# Designing a minibinder against a Sediminibacterium DUF4833 protein

The chemical problem at this site was to cover exposed hydrophobic side chains while satisfying the polar groups between them. The target, a DUF4833 domain-containing protein from Sediminibacterium, presented aromatic and aliphatic patches mixed with charges and open loop backbone, and burying a polar group without a partner generally costs energy. Every structure and every change in binding described here came from a computational model, and none was measured.

Target sequence: MPTTMDPQDTFPVPTNIKNQLFYLQRTTNTNTVIYALNINDKGVLDESNPVKVFWIRYPEGGMQKDLNFIQKAFAYGTLSKKNKDGSFTIQLVAYKKKPFTLKKSPLDNTYKLYTLINNKEAEIKRVFIKIDPGGSLFSPNIAYVEMKGKEAISSKPIMERFKP

Starting binder, 72 residues: MDNFAEFLSREAAKRLIKFLKKSKGNKKLLEDAMEFLEDFYKDNIDEMTEEEIKKLNELMDKVKKLMKEYFN

Structure prediction before any mutation:
């Protein structure tokens, strides 16, 4: 059963995740990393750590699992910096070259995470990493990274694949 | 590591060990590193070659040696 090579359209889509910004998946398995706003019940953002990150362990019944410091620092975590205009620059520790901007949407005034997709400002919804055979788990053969989202103003679906 | 492809490469393994040595005496970081490596093994074992399993075991052994050196 070639599930490690399946198209991403067979992967589970997270539902009912509070404050979700986007999720990250890869062909090696369906374990999914959730990136979510770190806000309290009063809607106040933690400005020192505005994005929290955790697993959904779909092969293990879909349980949510915290990431430890090493997993965050070396694989799945984020770095954040508050900008002068009140937005935040967010970087994935595993791919700092593609920064994101956390800011309030002009459409509904809620925090969303933006990046360039096909050179257009877009709200990121999914990152998918396609890993081909012929590499290894320590040196994976990445065919492409896919970023899927919605254009910031029009809300039209938008998607880009690139080789990192 | 600035590249999705590199977080458990040979170079990333060296950086993890170097980080753990600089943090000597921090038991929580060593435990976190073991958990990271164990989760990686569990999640990917069905697709790992014998050589990859050997390299992962060698990395886990290096972390265990640091734990023994610092806490025994």
């Amino acid at each position: 059963m070639p599930t490690t090579m399946d198209p991403q359209d067979t992967f589970p889509v997270p539902t009912n995740i509070k404050n979700q910004l986007f999720y990250l998946q890869r062909t090696t398995n369906t374990n999914t990393v959730i990136y979510a706003l770190n806000i309290n019940d009063k809607g106040v953002l933690d400005e020192s750590n505005p994005v929290k990150v955790f697993w959904i362990r779909y092969p293990e019944g879909g349980m949510q699992k915290d990431l430890n410091f090493i997993q965050k620092a070396f694989a799945y975590g984020t770095l954040s910096k508050k900008n002068k205009d009140g937005s935040f620059t967010i970087q994935l520790v595993a791919y700092k070259k593609k920064p994101f901007t956390l800011k309030k949407s002009p459409l509904d005034n809620t925090y969303k995470l933006y990046t360039l997709i096909n050179n257009k400002e877009a709200e990121i919804k999914r990152v998918f990493i396609k890993i081909d055979p012929g590499g290894s788990l320590f040196s994976p053969n990445i065919a492409y990274v896919e970023m899927k989202g919605k254009e910031a103003i029009s809300s039209k679906p938008i998607m880009e694949r690139f080789k990192p | 590591m600035d590249n999705f492809a590199e977080f458990l490469s040979r170079e990333a393994a060296k950086r993890l060990i170097k980080f753990l040595k600089k943090s000597k005496g921090n038991k929580k970081l060593l435990e976190d590193a073991m958990e990271f490596l164990e989760d990686f093994y569990k999640d990917n074992i069905d697709e790992m070659t014998e050589e990859e399993i050997k390299k992962l075991n060698e990395l886990m052994d290096k972390v265990k040696k640091l734990m023994k050196e610092y806490f025994n």

The binder's N-terminal loop lay near target A94 and Y95, and its first two helices met target F69, I70 and F74. Helix 2 continued past target K65, R57 and E60, while the start of helix 3 reached target S136 and L137. Each round was compared with the parent, meaning the best design up to that point.

## Round 1: F19V + K42E

F19V + K42E was predicted to weaken binding severely, and the starting design remained the parent. Binder F19, in helix 1, had rested against target F69, I70 and F74. Binder K42, in helix 2, had formed a salt bridge with target E60 while sitting near the like charges of R57 and K65.

The variant could not be placed reliably, so its contacts were unknown. Valine may have been too small for the hydrophobic patch, and glutamate may have been repelled by E60, but the two effects could not be separated.

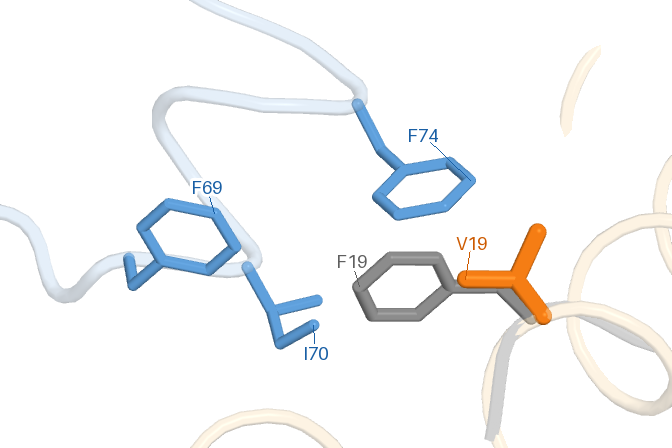
F19V beside target F69, I70 and F74, with the variant laid onto the earlier design's pose; the old side chain is gray, the new one orange and the target's residues blue. Only one of the repeated predictions is pictured each time, with dashes for its possible hydrogen bonds; the text follows the consensus of the predictions, so the two can differ.

## Round 2: F19Y + K42R

With F19Y + K42R, computed binding went down sharply, and the pair was dropped. Both mutations were conservative: tyrosine kept the ring that had faced target F69, I70 and F74, and arginine kept the charge that had paired with target E60. Even so, no dependable binding mode emerged. The added hydroxyl or the bulkier cation might have been hard to accommodate.

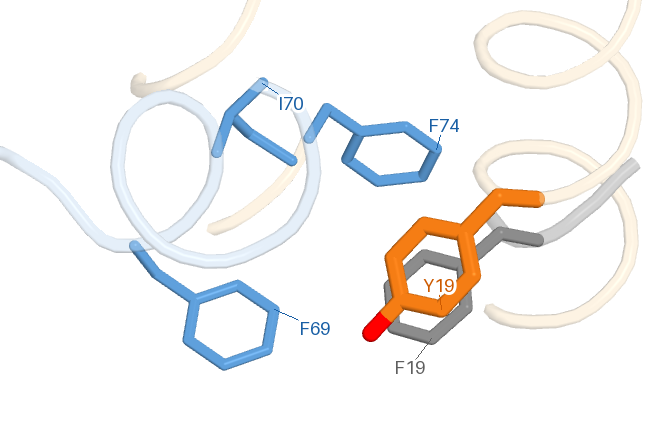
F19Y shown with target F69, I70 and F74.

## Round 3: A5G

A5G came out ahead in the prediction and became the parent. In the binder's N-terminal loop, A5 had leaned against target P140 and I142, whereas G5 only grazed target A75 and A94. Less side-chain contact did not explain a gain. The change of neighbours suggested that the loop had shifted, perhaps into a shape that alanine disfavoured.

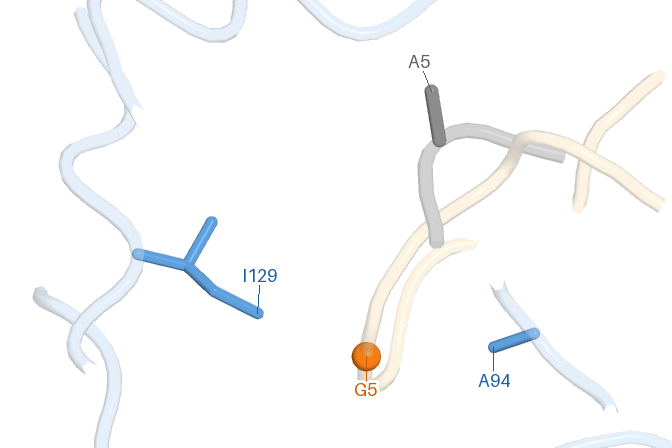
A5G near target A94 and I129, with the old binder laid onto the new pose.

## Round 4: D39E

D39E underperformed badly in silico and was discarded. In the parent, D39 on binder helix 2 touched target W55, formed a salt bridge with K65 and hydrogen-bonded to Q71. Glutamate retained only the bond to Q71. Since the charge was unchanged, the likely problem was reach, with the extra methylene carrying the carboxylate out of a position that suited these neighbours together.

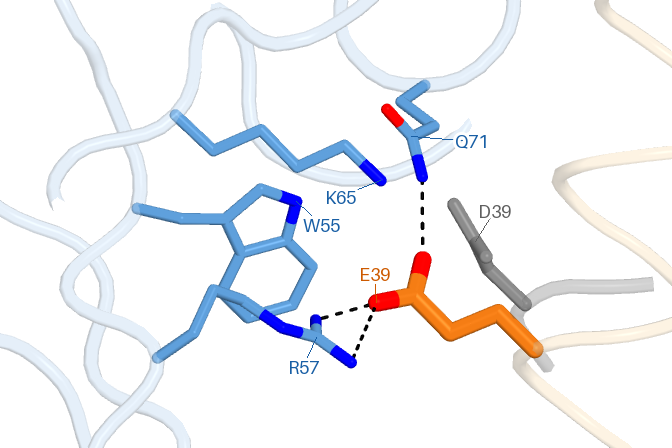
D39E among target W55, R57, K65 and Q71.

## Round 5: F19S + K42M

F19S + K42M fell far behind the parent in the prediction and was not kept. Serine removed the binder ring that had covered target F69, I70 and F74, and methionine removed the charge that had paired with target E60. The model found no convincing arrangement for the complex. Because binder positions 19 and 42 had always changed together, these rounds argued for keeping the original pair without showing which member mattered more.

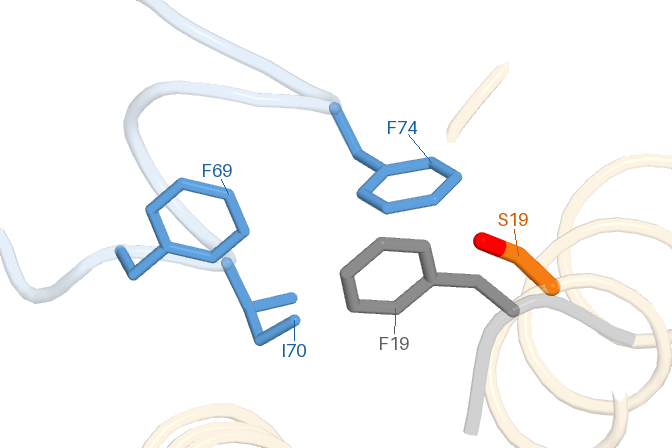
F19S next to target F69, I70 and F74.

## Round 6: F36L

On its own, F36L was predicted to diminish binding drastically, so the parent stood. F36 on binder helix 2 had lain across target I70, Q71 and A75, and with leucine the binder's placement became uncertain. Leucine is hydrophobic and comfortable in a helix, so those properties were evidently insufficient. The site probably needed the broad, flat surface of the ring.

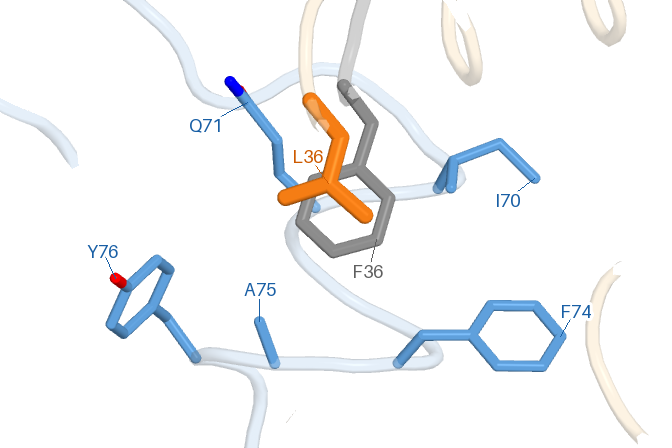
F36L with target I70, Q71, F74, A75 and Y76.

## Round 7: E52D

Computed binding went up with E52D, which was carried forward. E52, in binder helix 3, had touched target S136 and L137 and hydrogen-bonded to the backbone of both. D52 stayed against both residues but bonded only to the L137 backbone.

The contacts alone did not account for the improvement. One possibility was that aspartate, with fewer rotatable bonds, gave up less freedom when it engaged the target loop.

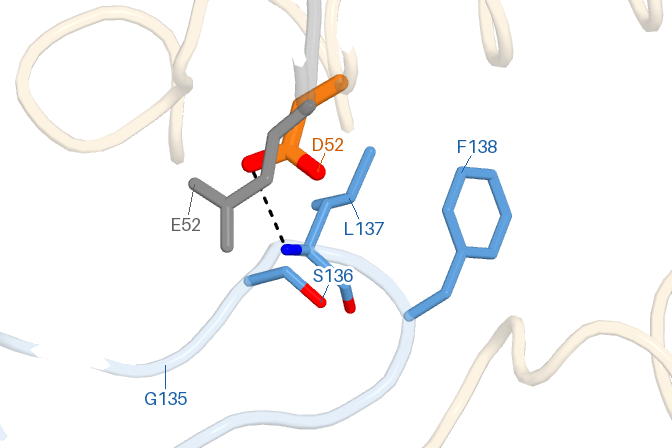
E52D beside target G135, S136, L137 and F138.

## Round 8: D32Q

D32Q was predicted to weaken binding and was set aside. Like the aspartate, glutamine at this helix 2 position touched target N68 and I70, made a backbone hydrogen bond with N68 and bonded to the backbone of F69. However, neighbouring binder A33 lost its contact with target I70.

The longer side chain may have nudged the helix away. A carboxylate also generally suits the exposed backbone NH groups at the start of a helix, where target F69 sat, better than a neutral amide does.

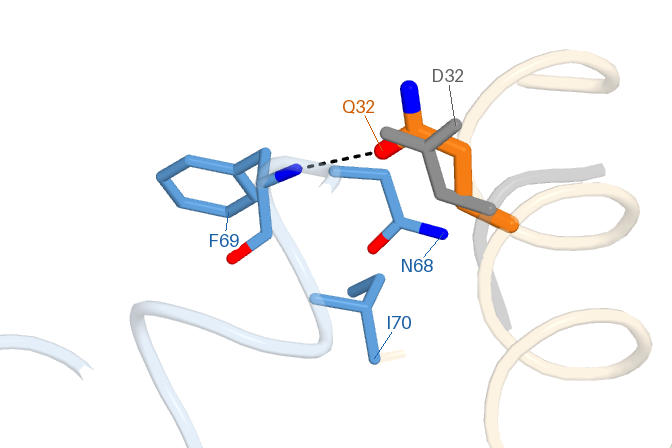
D32Q alongside target N68, F69 and I70.

## Round 9: R10K

R10K left computed binding essentially unchanged, and the parent kept its arginine. Either side chain at this position in binder helix 1 merely brushed target F138. A swap that preserved charge at the edge of the interface presumably had little to disturb.

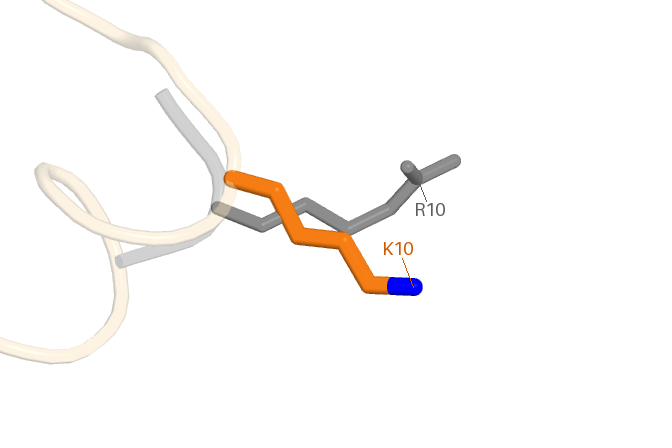
R10K, with no target residue close enough to be drawn.

## Round 10: D52V + K55F

The double mutation D52V + K55F underperformed the parent in silico and went no further. Both positions lay in binder helix 3. V52 still touched target L137, but lost the hydrogen bond to its backbone and the contact with S136. Binder F55 rested against target F138, as the lysine already had.

The added hydrophobic surface thus found no new partner. Losing the hydrogen bond was a plausible cause of the decline, although K55F could have contributed.

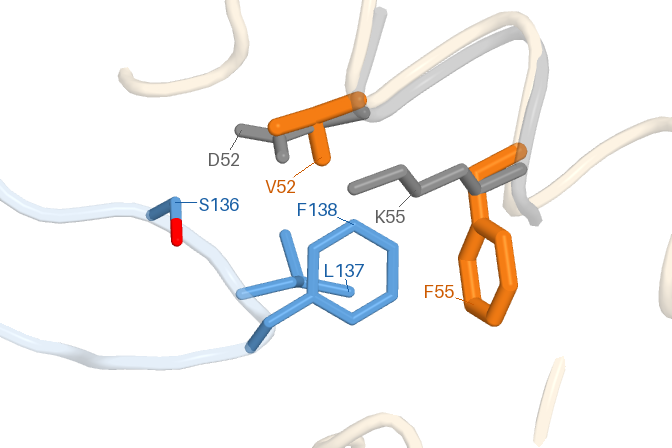
D52V + K55F facing target S136, L137 and F138.

## Round 11: G5P

G5P came out about level in the prediction, so glycine stayed. In this parent, binder G5 only skimmed target P140 and I142. Proline settled against target L24, A75, Y76 and A94, and binder E47 gained a hydrogen bond to target T28.

The extra contact brought no net predicted benefit. With the most flexible and the most constrained residue faring alike, flexibility alone could not explain the earlier gain over alanine. Both may have allowed a useful repositioning of the loop.

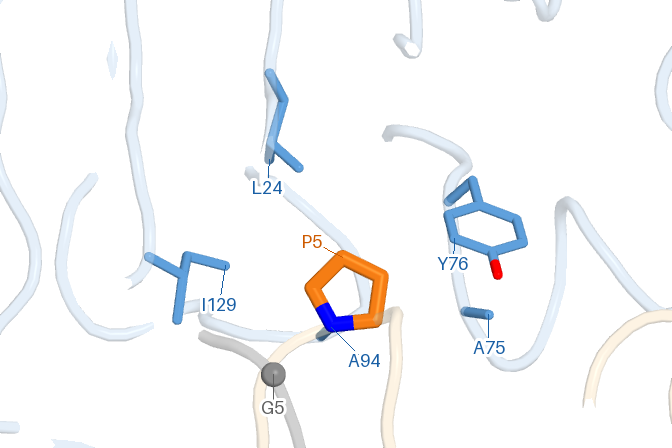
G5P among target L24, A75, Y76, A94 and I129, with the old binder laid onto the new pose.

## Round 12: F7Y + F36V

F7Y + F36V caused a steep drop in computed binding and was rejected. Binder loop residue F7 had contacted target A75 and A94, while binder F36 had covered target I70, Q71 and A75. The variant had no trustworthy docked structure. Given the result with leucine, shrinking position 36 further was the likelier cause, but the effect of the tyrosine remained unknown.

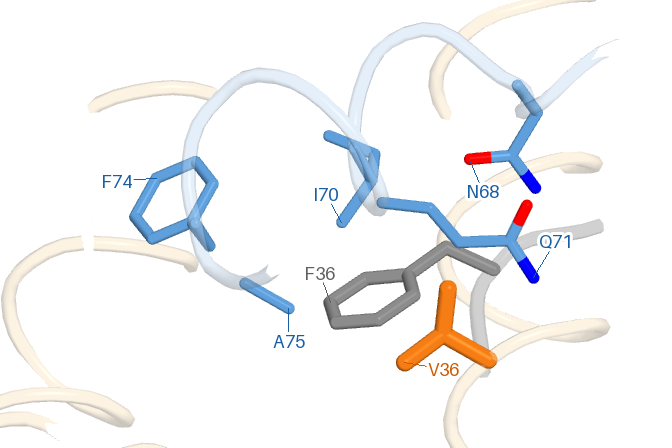
F36V with target N68, I70, Q71, F74 and A75.

## Round 13: D2E + F7V

D2E + F7V made no clear difference to predicted binding and was not adopted. In the binder's N-terminal loop, D2 had touched target K97. The longer E2 also reached target Y95 and hydrogen-bonded to the K96 backbone.

Meanwhile, V7 exchanged the phenylalanine's contacts with target A75 and A94 for glancing ones with R26, F74, A75 and Y76, and binder D52 lost touch with target S136. Gains and losses may have cancelled, or neither mutation mattered much.

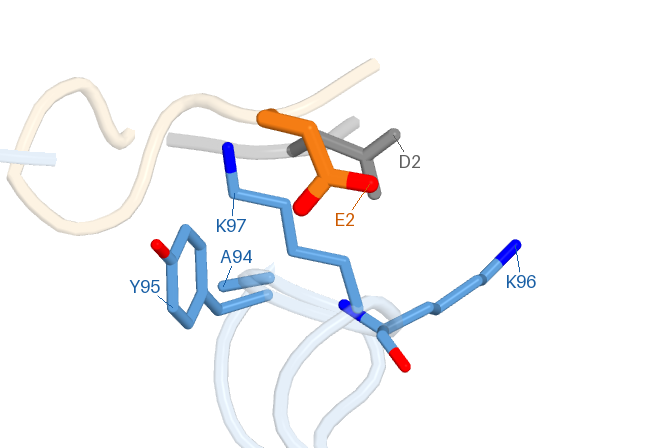
D2E near target A94, Y95, K96 and K97.

## Round 14: F7L

F7L performed much like the parent in silico, and phenylalanine was retained. Where binder F7 had met target A75 and A94, leucine lay against R26, A75 and Y76. The substitution that had been so costly at position 36 was tolerated here, perhaps because a loop can adjust around a different hydrophobic shape more easily than a helix can.

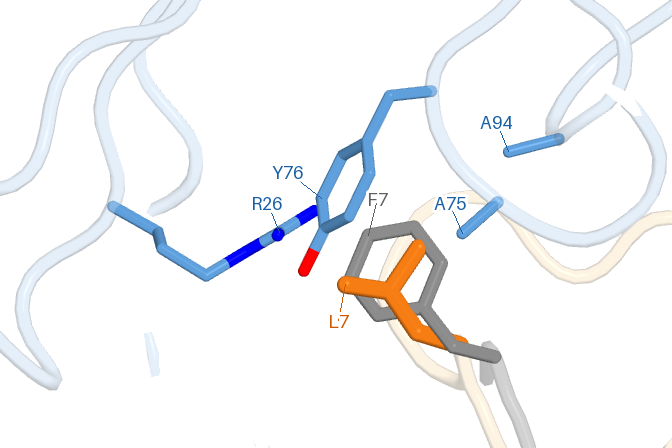
F7L beside target R26, A75, Y76 and A94.

## Round 15: L8F + D32V

L8F + D32V was predicted to diminish binding greatly, leaving the parent in place. Binder loop residue L8 had touched target F138, and binder D32 had hydrogen-bonded with target N68 and the F69 backbone. No credible complex was predicted for the variant.

Valine has no side-chain hydrogen-bonding group and is a poor helix former, so it was a reasonable suspect. Crowding by the larger F8 could not be excluded.

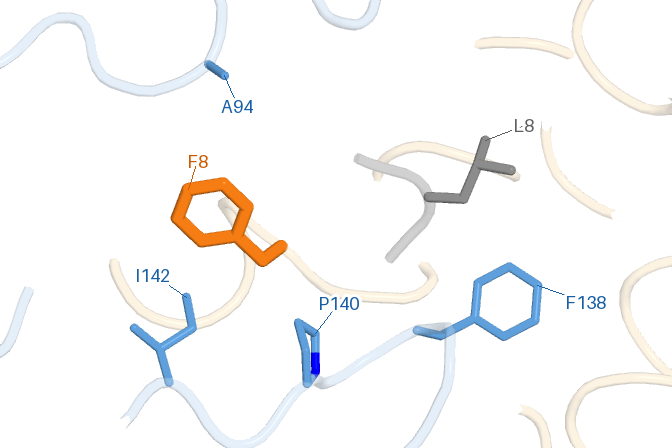
L8F near target A94, F138, P140 and I142, with the variant laid onto the earlier design's pose.

## Round 16: E47Y

Computed binding hardly moved with E47Y, which was not carried forward. Glutamate and tyrosine at the end of binder helix 2 both touched target T28, and in the variant binder N44 gained a hydrogen bond to that threonine. Tolerance of such different side chains suggested a peripheral position.

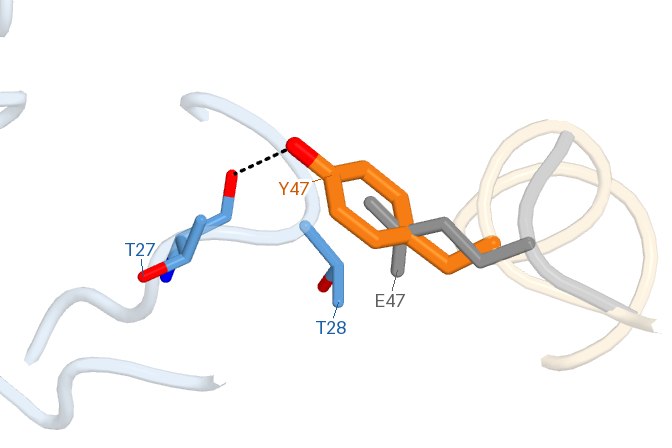
E47Y next to target T27 and T28.

## Round 17: F4I + N44D

F4I + N44D outperformed the parent in silico and replaced it. Binder F4 had reached into a hydrophobic pocket formed by target L92, Y95, V127, I129, V145 and M147. I4 kept Y95 and I129, picked up A94 and P164, and made a backbone-to-backbone hydrogen bond with A94.

In helix 2, binder N44 had touched target L137. D44 instead formed a salt bridge with target R26 and hydrogen bonds to T28 and N29. Elsewhere, binder E6 gained contact with target I142, and binder K42 moved near the like charge of target K65. Binder D39 lost target W55, and binder D43 lost a backbone hydrogen bond with target N29.

Trading deep packing for backbone pairing may have helped, as may the new charge pair, but neither mutation was tested alone.

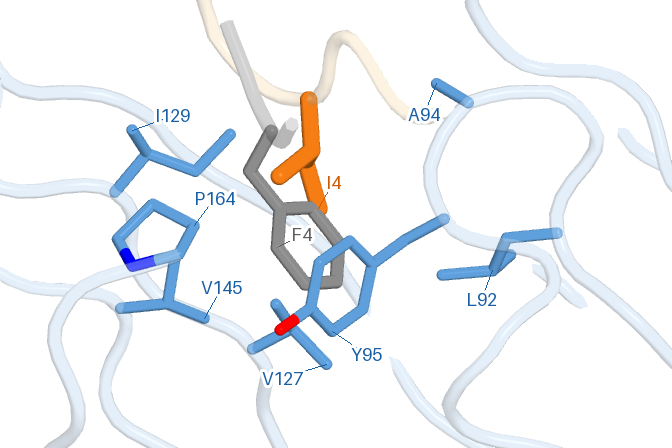
F4I among target L92, A94, Y95, V127, I129, V145 and P164.

## Round 18: E6S + L16I

E6S + L16I was predicted to boost binding, and both mutations were kept. Binder loop residue E6 had lain against target P140 and I142, a poorly matched setting for a carboxylate. S6 instead touched target L137 and hydrogen-bonded to its backbone. In helix 1, I16 preserved the leucine's contacts with target I70 and F74.

Binder N3 gained contact with target A94 and a hydrogen bond to the F74 backbone, and binder F7 reached target L24. In exchange, binder D2 lost its links to target K96 and K97, and binder D44 lost its bond to target T28. The rearranged loop hinted at serine as the driver, though isoleucine's share could not be separated.

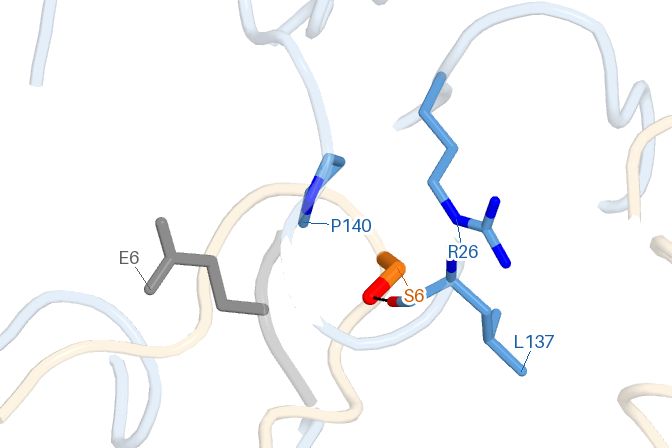
E6S near target R26, L137 and P140, with the old binder laid onto the new pose.

## The resulting design

The round 18 variant was the best overall, carrying F4I + A5G + E6S + L16I + N44D + E52D. It came out far ahead of the starting design in the prediction, and its interface was modelled with confidence.

Final sequence: MDNIGSFLSREAAKRIIKFLKKSKGNKKLLEDAMEFLEDFYKDDIDEMTEEDIKKLNELMDKVKKLMKEYFN

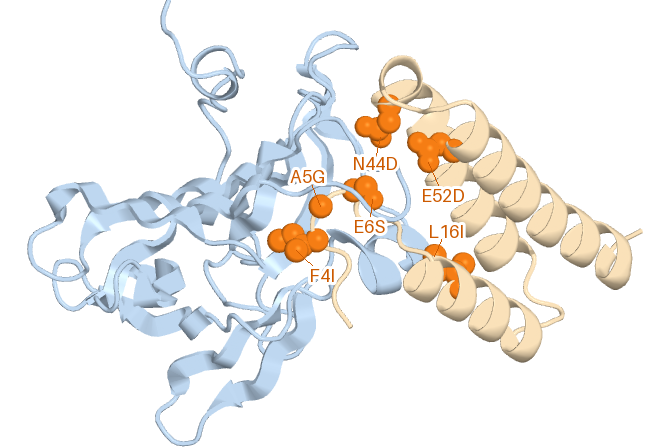
The whole final complex, with the target in pale blue, the binder in pale orange and the side chains that differ from the start as orange spheres.

## What this target wants from a binder

The predictions favoured a hydrophobic core over the target's F69 to Y76 stretch, supplied by binder F36, F19 and an aliphatic residue at 16. The case for the ring at 36 was direct, whereas F19 was supported only together with K42. Binder L8, F40, M48, K55 and L59 covered a second patch at target L137 and F138.

Around these patches, the model preferred short acids: binder D32 at target N68 and F69, D39 at Q71, and D52 at the L137 backbone. Binder D43 and D44 paired with target R57 and R26, respectively, although neither was tested alone.

In the binder's N-terminal loop, the favoured combination was I4 against target A94, Y95 and I129, glycine at 5 (with proline comparable), and a small polar S6 at the L137 backbone. Position 7 accepted phenylalanine or leucine, and positions 10 and 47 tolerated the swaps tried.

The changes to avoid, according to the predictions, were shrinking F36, lengthening D32 or D39, replacing F19 and K42 together, and making positions 52 and 55 both hydrophobic.